# Side-chain changes in a minibinder against an RCK N-terminal domain

The site posed a problem of mixed chemistry: a binder had to cover largely nonpolar β-strands while accommodating the charged and polar groups on neighbouring helices. The target was an RCK N-terminal domain-containing protein from the TACK group. All structures and binding effects described here were predicted by computation, and none was measured.

Target sequence: MRTLLIGGSHQAYFAANAIREIDPEGKLIMIEFTSEKVEVLSKTFPFAEVILQEINEVESYIKGNASILDAVISATESDSLNLRYCKAARESAVPLVISILNNPLNQEIFLKEGITYIINPHSIIPIELSEILGGSANILYRSPKNNVLVASIKISDERLLLELKRTLDQSSDVSAVFVSQAGEITSSLNEADLGGRLYLIGSERSIDKMLKVARKVVRR

Starting minibinder, 86 residues: MTRLERAIRRILRAALRFVRRRIRERREDDDDDDDDDEELIEAGAQFAGSAISALTGAGFDPSRERYVIPGREYISRLLPLRRRRR

Structure prediction before any mutation:
């Protein structure tokens, strides 16, 4: 597999290592914008071909090489540059087009332009903080057009479990999965135990109701 | 089939069930926008990815940032991003 990786952010360092582990026989081409960065990356990733390009020349490089590229990953610190490069790759029929998303508020713009493989490296922060701080209720994703929320609730006691079960039974537009501490999955709260997390997807109204219940019970 | 594979399959089924239902309901109520379907698919992928990450991520690995490679992209390919074909 032949992959083009654009940009030298810390995400690009992690991406280069991950690509090597997934596809050790593949070709990795890395673009950077200063000769100093090209030299550093060439030493760090001797298995990769690191090339210097001007910011405004990258689109022409993509178009000129699209026929031999299996994937383009744009990982610059600029979402506007990432969008430009991903559009050029998609318009040139590169099979796999992936972007890092630096500002989560830009996700809709990428989706509207047909860029569907989007990696937000900060999306793990609320999940991990929820685990560390013992937070009971968290919004993990919001769909801006469809009024859909994705949320999680840590089941800390029996009263919370009973209230959530009642509220969920009243909410036909919510789908749920429970993940126990032991790593078991159920689609029903009847088999849920304490210490696990309930994952929810549904309408904004129904999910807000579930979150309100969780926050009220936890405070007491 | 392993316990982990069964668990992942259950999560994916729950996500697919939600997305399929909401797409059907939207098409029955009004003229559909394909971009709206793509947002529903992404919401399903986020739901599935979050639950699978909770199963598999016992500890944070900074060198992988986990969400870069295995969880998120994998889920997107198995769920709503299959609709990228159309």
């Amino acid at each position: 597999m032949r992959t083009l990786l654009i940009g030298g952010s810390h995400q690009a360092y992690f991406a280069a290592n991950a690509i090597r582990e997934i596809d050790p026989e593949g070709k990795l081409i890395m673009i950077e914008f200063t000769s100093e960065k090209v030299e550093v990356l060439s030493k760090t990733f001797p298995f990769a071909e690191v090339i210097l390009q001007e910011i405004n020349e990258v689109e022409s490089y993509i178009k000129g090489n699209a026929s031999i590229l299996d994937a383009v990953i744009s990982a610059t610190e600029s979402d506007s540059l990432n969008l430009r490069y991903c559009k050029a790759a998609r318009e040139s029929a590169v099979p796999l087009v992936i972007s890092i998303l630096n500002n989560p508020l830009n996700q809709e713009i990428f989706l509207k332009e047909g860029i569907t493989y989007i990696i937000n490296p900060h999306s793990i922060i609320p999940i991990e903080l929820s685990e560390i701080l013992g937070g009971s209720a968290n919004i993990l994703y919001r769909s801006p057009k469809n009024n859909v929320l994705v949320a999680s609730i840590k089941i800390s006691d029996e009263r919370l479990l009973l209230e959530l079960k009642r509220t969920l039974d009243q909410s036909s537009d919510v789908s749920a999965v429970f993940v126990s501490q032991a790593g078991e999955i159920t689609s029903s709260l009847n088999e849920a135990d304490l210490g696990g997390r309930l994952y929810l997807i549904g309408s904004e109204r129904s999910i807000d109701k579930m979150l309100k219940v969780a926050r009220k019970v936890v405070r007491r | 089939m392993t316990r982990l594979e069964r668990a992942i399959r259950r999560i994916l089924r729950a996500a697919l069930r939600f997305v399929r239902r909401r797409i059907r309901e939207r098409r029955e109520d009004d003229d559909d926008d394909d971009d709206d379907d793509e947002e529903l698919i992404e919401a399903g992928a986020q739901f599935a990815g979050s639950a699978i990450s909770a199963l598999t991520g016992a500890g944070f690995d900074p060198s992988r940032e986990r969400y870069v490679i295995p969880g998120r992209e994998y889920i997107s390919r198995l769920l709503p991003l299959r609709r990228r074909r159309r």

The binder initially met the target with two helices. The first placed Ala7 and Ile11 against target Ile185, and Phe18 against a patch around target Ile201. The second ran from target Asn146 past Tyr141 and Tyr199 to Val179. Each trial modified the best design so far, called the working design.

## Trial 1: E39R and E42G

In the E39R/E42G variant, predicted recognition of the target was far poorer than in the starting design. Binder Glu39 had hydrogen-bonded to target Ser143 and lain against Lys145, while binder Glu42 had contacted target Tyr141. The variant could not be placed reliably. Arginine may have repelled Lys145, and glycine may have loosened the helix, but these effects were not separated. Neither change was kept.

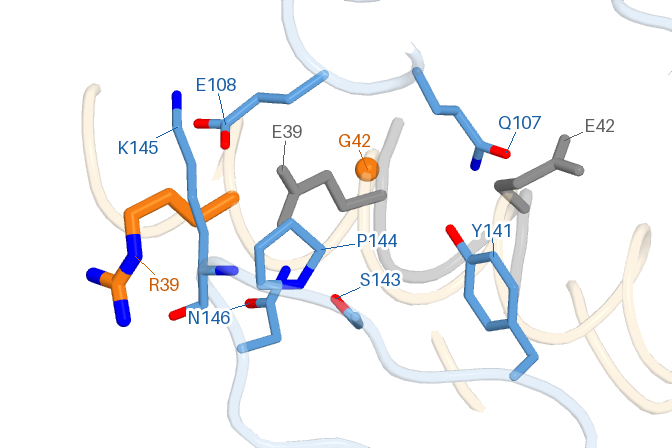
E39R and E42G near target Tyr141, Ser143 and Lys145, with old side chains in gray, new ones in orange and target residues in blue. Each close-up shows one of several predicted models, with close polar atoms joined by dashes; the text goes by what most predictions agree on, which may be fewer bonds.

## Trial 2: F18I, E42S, L55N and I69V

Put simply, F18I, E42S, L55N and I69V together were predicted to make the binder stick far less tightly, and they were discarded. Binder Phe18 had covered target Val148, Ser175, Ile201 and Gly202, and binder Leu55 had covered target Val179, Gly183 and Ile185. No dependable binding geometry emerged. Disturbing both nonpolar patches was a plausible cause, although the other changes could have contributed.

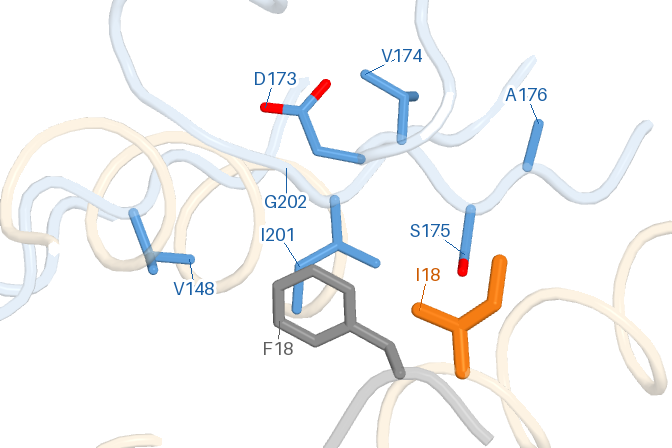
F18I beside target Val148, Ser175, Ile201 and Gly202.

## Trial 3: E39D

Introduced alone, E39D was an improvement for predicted binding and entered the working design. Asp39 kept the hydrogen bond to target Ser143 and added others to the Asn146 side chain and the backbone of Lys145 and Asn146. The binder shifted, bringing its Asp35 against target Lys145 and its Ala43 against target Val148, while its Arg22 lost a hydrogen bond to the target backbone. The shorter side chain probably positioned the same negative charge better among these donors.

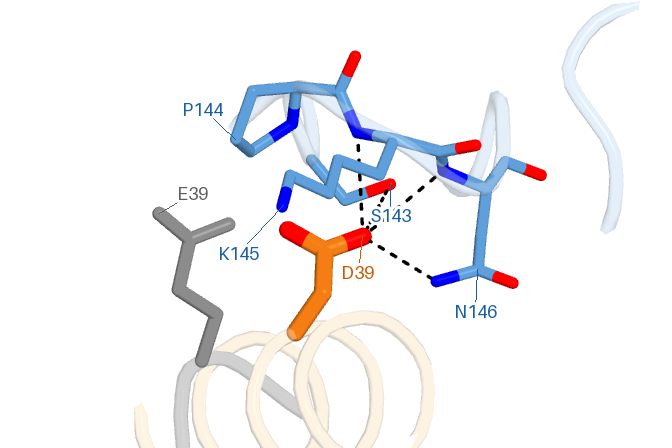
E39D beside target Ser143, Pro144, Lys145 and Asn146.

## Trial 4: S50H

The S50H variant was computed to engage the target more strongly than the working design did, and it was carried forward. Binder Ser50, in the second helix, had contacted only target Tyr199. After a shift in the binder's position, histidine also reached target Ile127 and Leu140. Its flat ring apparently filled space that serine had left open.

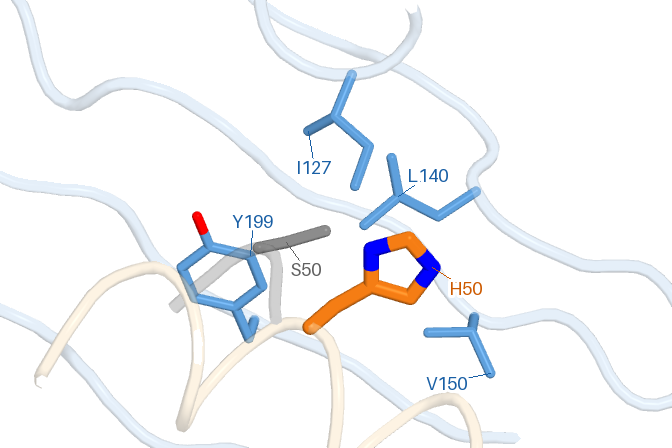
S50H among target Ile127, Leu140, Val150 and Tyr199.

## Trial 5: R26K, F47L, F60L and Y67E

Once R26K, F47L, F60L and Y67E were introduced, the design became a far weaker predicted binder, and the set was rejected. Binder Phe47 had rested on target Val150, Val177, Tyr199, Leu200 and Ile201. In the shifted complex, leucine kept all of these except Val177. The other changes lay in binder loops with marginal contact at most. Poorer coverage of the strands may explain the loss, but F47L was not tested alone.

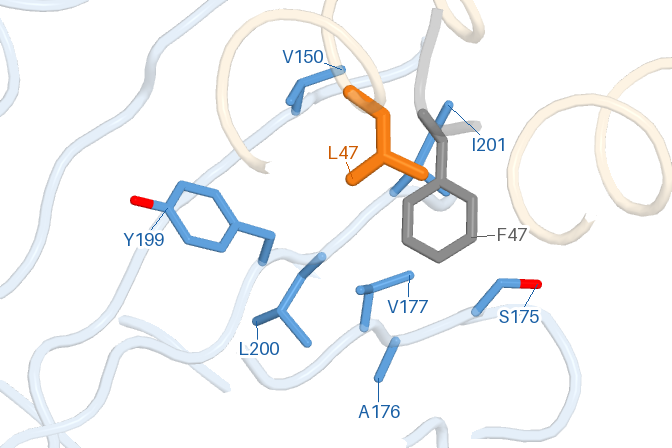
F47L against target Val150, Val177, Tyr199 and Ile201.

## Trial 6: F18M and Y67L

In the F18M/Y67L variant, modelled recognition was poorer than in the working design, which was retained. Binder Met18 still touched target Val148 and Ile201 but not Ser175 or Gly202. In the binder loop, Leu67 lost the tyrosine's faint contacts with target Thr116, Ile118 and Ile119. A flexible thioether may have replaced the flat ring incompletely, though either change could have been responsible.

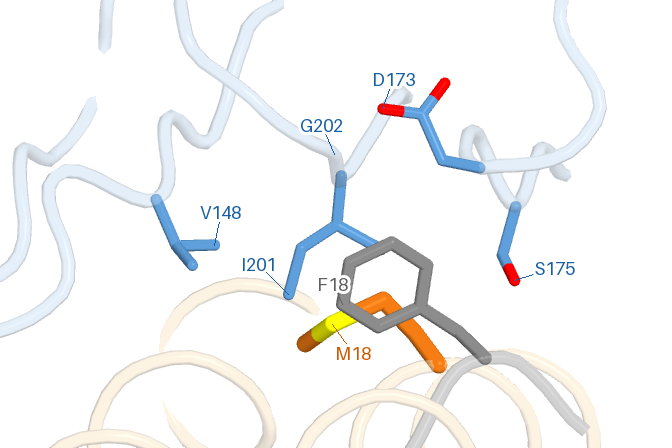
F18M near target Val148, Ser175, Ile201 and Gly202.

## Trial 7: S63E and Y67L

S63E with Y67L was predicted to leave the binder sticking about as before, and the pair was not adopted. Binder position 63 made no persistent contact with either side chain, and Leu67 again lost the tyrosine's faint contacts. The binder moved and its Arg3 lost a salt bridge to target Glu184, suggesting that this ion pair was dispensable.

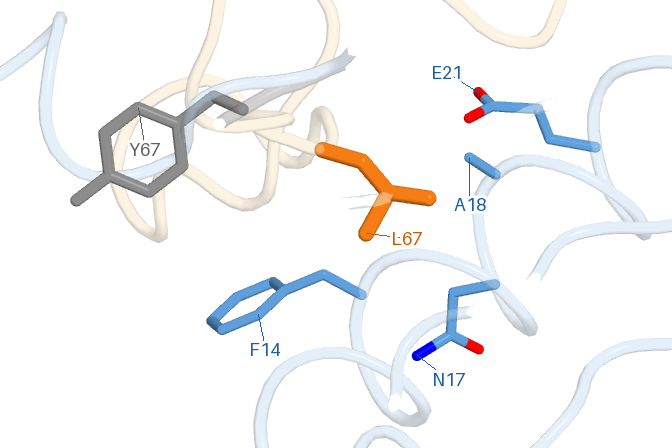
Y67L with target Phe14, Asn17, Ala18 and Glu21.

## Trial 8: L40K

Introduced into the working design, L40K was a large setback for predicted binding and was dropped. Binder Leu40 had lain against target Asn146, and the lysine variant had no reliable placement. The new positive charge may have been poorly tolerated near target Lys145, or the leucine may have supported the binder's own helical packing.

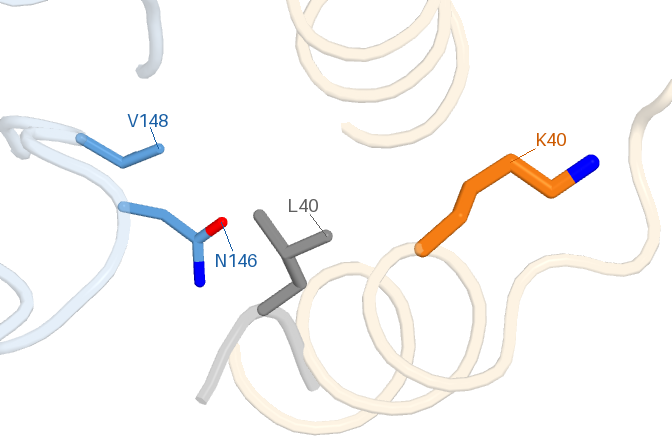
L40K beside target Asn146 and Val148.

## Trial 9: E42M

The E42M variant was predicted to engage the target about as strongly as the working design did. By this stage binder Glu42 only grazed target Tyr141, whereas methionine settled against it. The fuller nonpolar contact brought no evident benefit, so glutamate stayed.

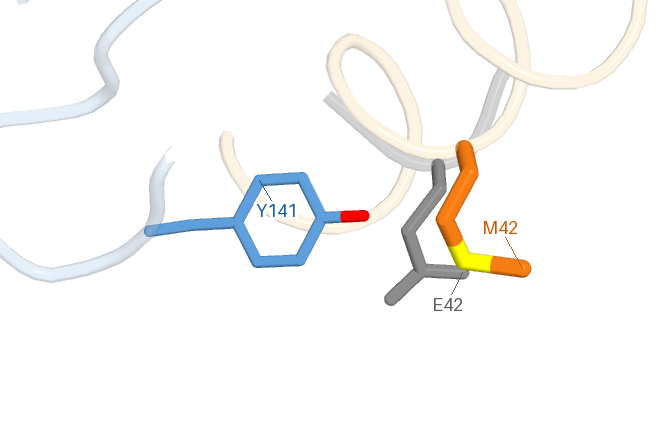
E42M next to target Tyr141.

## Trial 10: D36R and Y67L

Once D36R and Y67L were introduced, the design became a tighter predicted binder, and both were kept. Binder residue 36 hydrogen-bonded to target Asn146 through its backbone, before and after the change. Binder Leu67 now rested against target Ile119, while binder Ala43 lost contact with target Val148.

Arginine may have eased repulsion within a very acidic stretch of the binder, and leucine suited the nonpolar Ile119. However, Y67L had also appeared in trials 6 and 7 without a gain, and neither change could be credited alone.

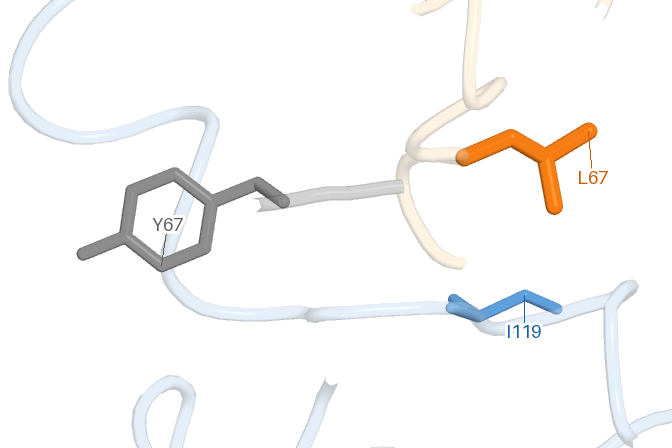
Y67L next to target Ile119.

## Trial 11: P62A

In the P62A variant, computed recognition was about equal to that of the working design. Binder Pro62, in a loop, had only brushed target Phe14. With alanine, the binder shifted and this position made no lasting contact. The proline seemed to contribute little to the interface, and the change was not retained.

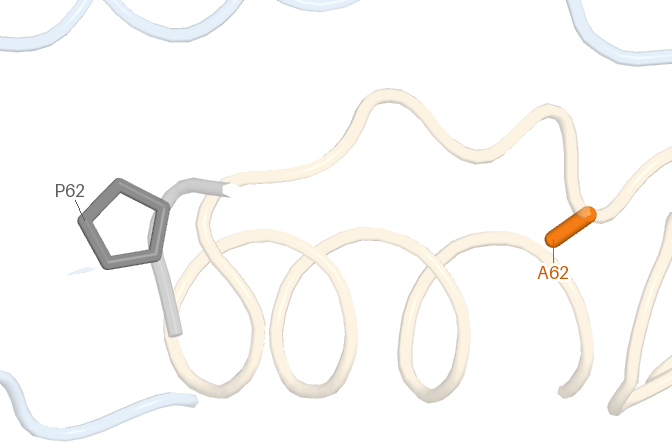
P62A in the binder, with no target residue close enough to be drawn.

## Trial 12: Q46V

Q46V was predicted to make the binder stick about as tightly as before, and it was not adopted in this trial. Binder Gln46 had contacted target Tyr141, and valine reached Leu140 as well. As the binder shifted, its Asp39 gained a hydrogen bond to target Tyr141 but lost contact with Pro144 and the Lys145 backbone. Binder Asp35 also lost a salt bridge to target Lys145. These gains and losses may have cancelled.

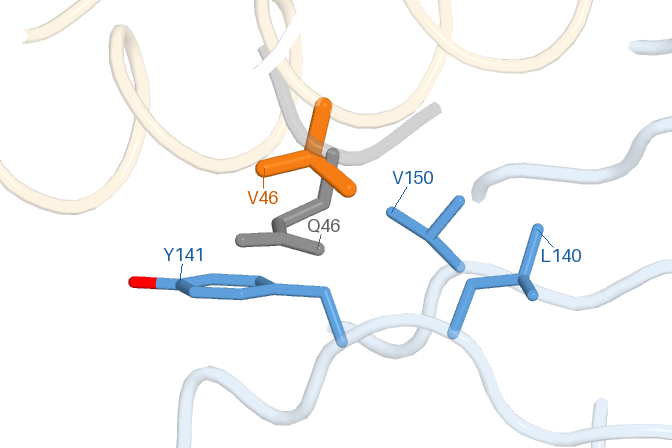
Q46V near target Leu140, Tyr141 and Val150.

## Trial 13: F18N

Introduced on its own, F18N was a large setback for modelled binding and was rejected. Binder Asn18 hydrogen-bonded to target Ser175 and the Asp173 backbone but gave up the ring's contacts with Val148 and Gly202. The binder moved, and its Arg22 gained contacts that included a salt bridge to target Asp173. The new polar interactions apparently could not replace the burial of a large hydrophobic ring.

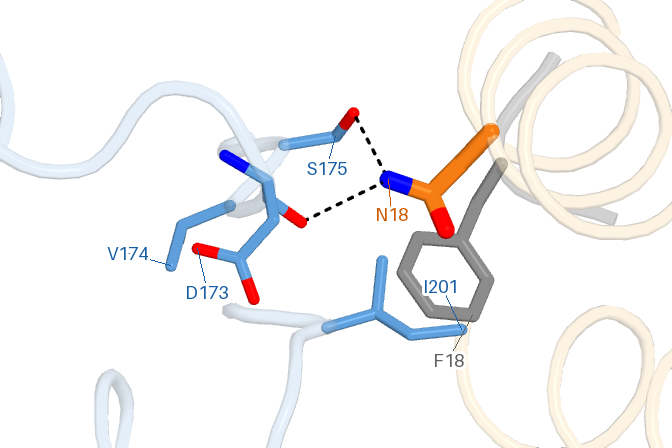
F18N beside target Asp173, Val174, Ser175 and Ile201.

## Trial 14: D33T, D35E, Q46V and A54R

The variant carrying D33T, D35E, Q46V and A54R was predicted to engage the target more strongly than the working design did, and replaced it. Binder Ala54 had touched only target Tyr199. Arginine formed salt bridges with target Glu128 and Glu131, lay along Val179 and Tyr199, and hydrogen-bonded to Tyr199, although it approached the like-charged Arg197. Binder His50 also gained a hydrogen bond to target Glu131, while binder Arg10 lost one to the backbone of target Ile185.

Among the binder's other new residues, Thr33 made no stable contact, Glu35 preserved the salt bridge to target Lys145, and Val46 again reached target Leu140. Since Q46V alone had been neutral, Arg54 was the likeliest source of the gain, but it was not isolated.

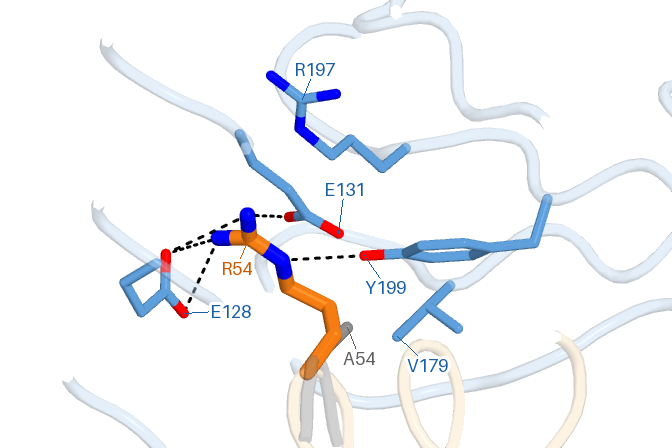
A54R among target Glu128, Glu131, Val179, Arg197 and Tyr199.

## Trial 15: F18L

Once F18L was introduced, the design became a far weaker predicted binder, so phenylalanine stayed. Binder Leu18 kept target Ile201 and Gly202 but lost Val148 and Ser175. Distant contacts also changed, including loss of the salt bridge from binder Arg54 to target Glu128. Hydrophobic character alone seemed insufficient at position 18, where the size and flatness of the ring probably mattered.

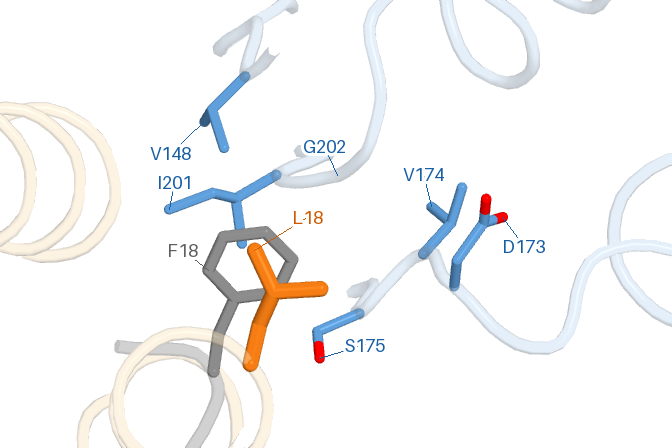
F18L near target Val148, Ser175, Ile201 and Gly202.

## Trial 16: F18D, R36K, L40F and S53A

In the variant combining F18D, R36K, L40F and S53A, predicted recognition was far poorer than in the working design, and nothing was carried forward. No trustworthy complex was obtained. Binder Asp18 would have placed a negative charge on a largely nonpolar patch near target Asp173, a likely penalty. The binder's former contacts from Leu40 to target Asn146 and from Ser53 to target Ile127 may also have suffered.

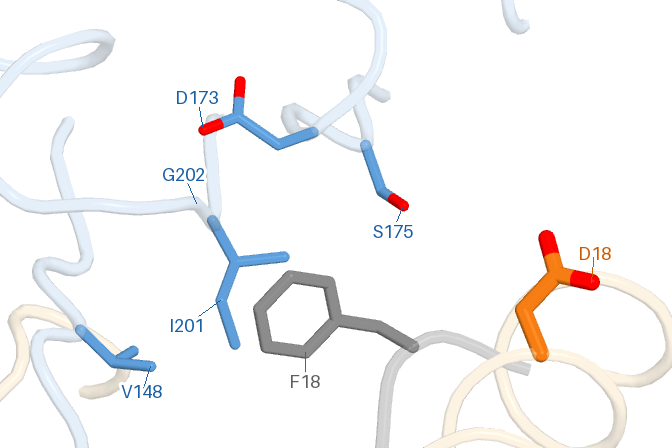
F18D with target Val148, Asp173, Ser175 and Ile201.

## The resulting design

The best design overall came from trial 14 and carried D33T, D35E, D36R, E39D, Q46V, S50H, A54R and Y67L. It was predicted to bind far better than the starting design, and its interface was modelled with confidence.

Final sequence: MTRLERAIRRILRAALRFVRRRIRERREDDDDTDERDEDLIEAGAVFAGHAISRLTGAGFDPSRERLVIPGREYISRLLPLRRRRR

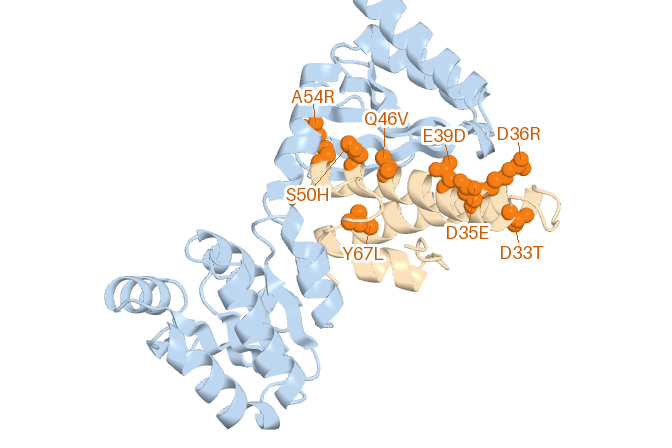
The final complex, with the target in pale blue, the binder in pale orange and side chains that differ from the start as orange spheres.

## What the predictions favored

The predictions favored broad hydrophobic coverage of the target's strands. The clearest requirement was phenylalanine at binder position 18, over target Val148 and Ile201. Binder Phe47 and Leu55 covered adjoining nonpolar surface, although they were changed only in combinations.

Around this core, the favored binder residues were a short acidic side chain, Asp39, near target Ser143 and Lys145, and a ring, His50, between target Ile127, Leu140 and Tyr199. A long cation, Arg54, reaching target Glu128 and Glu131 probably helped as well. Extra nonpolar contact at binder position 42 or 46 made little difference alone.

The changes to avoid were smaller or polar replacements for binder Phe18, even those that added hydrogen bonds, and lysine in place of binder Leu40. Less certainly, the predictions also disfavored a positive charge at binder position 39 or glycine at position 42.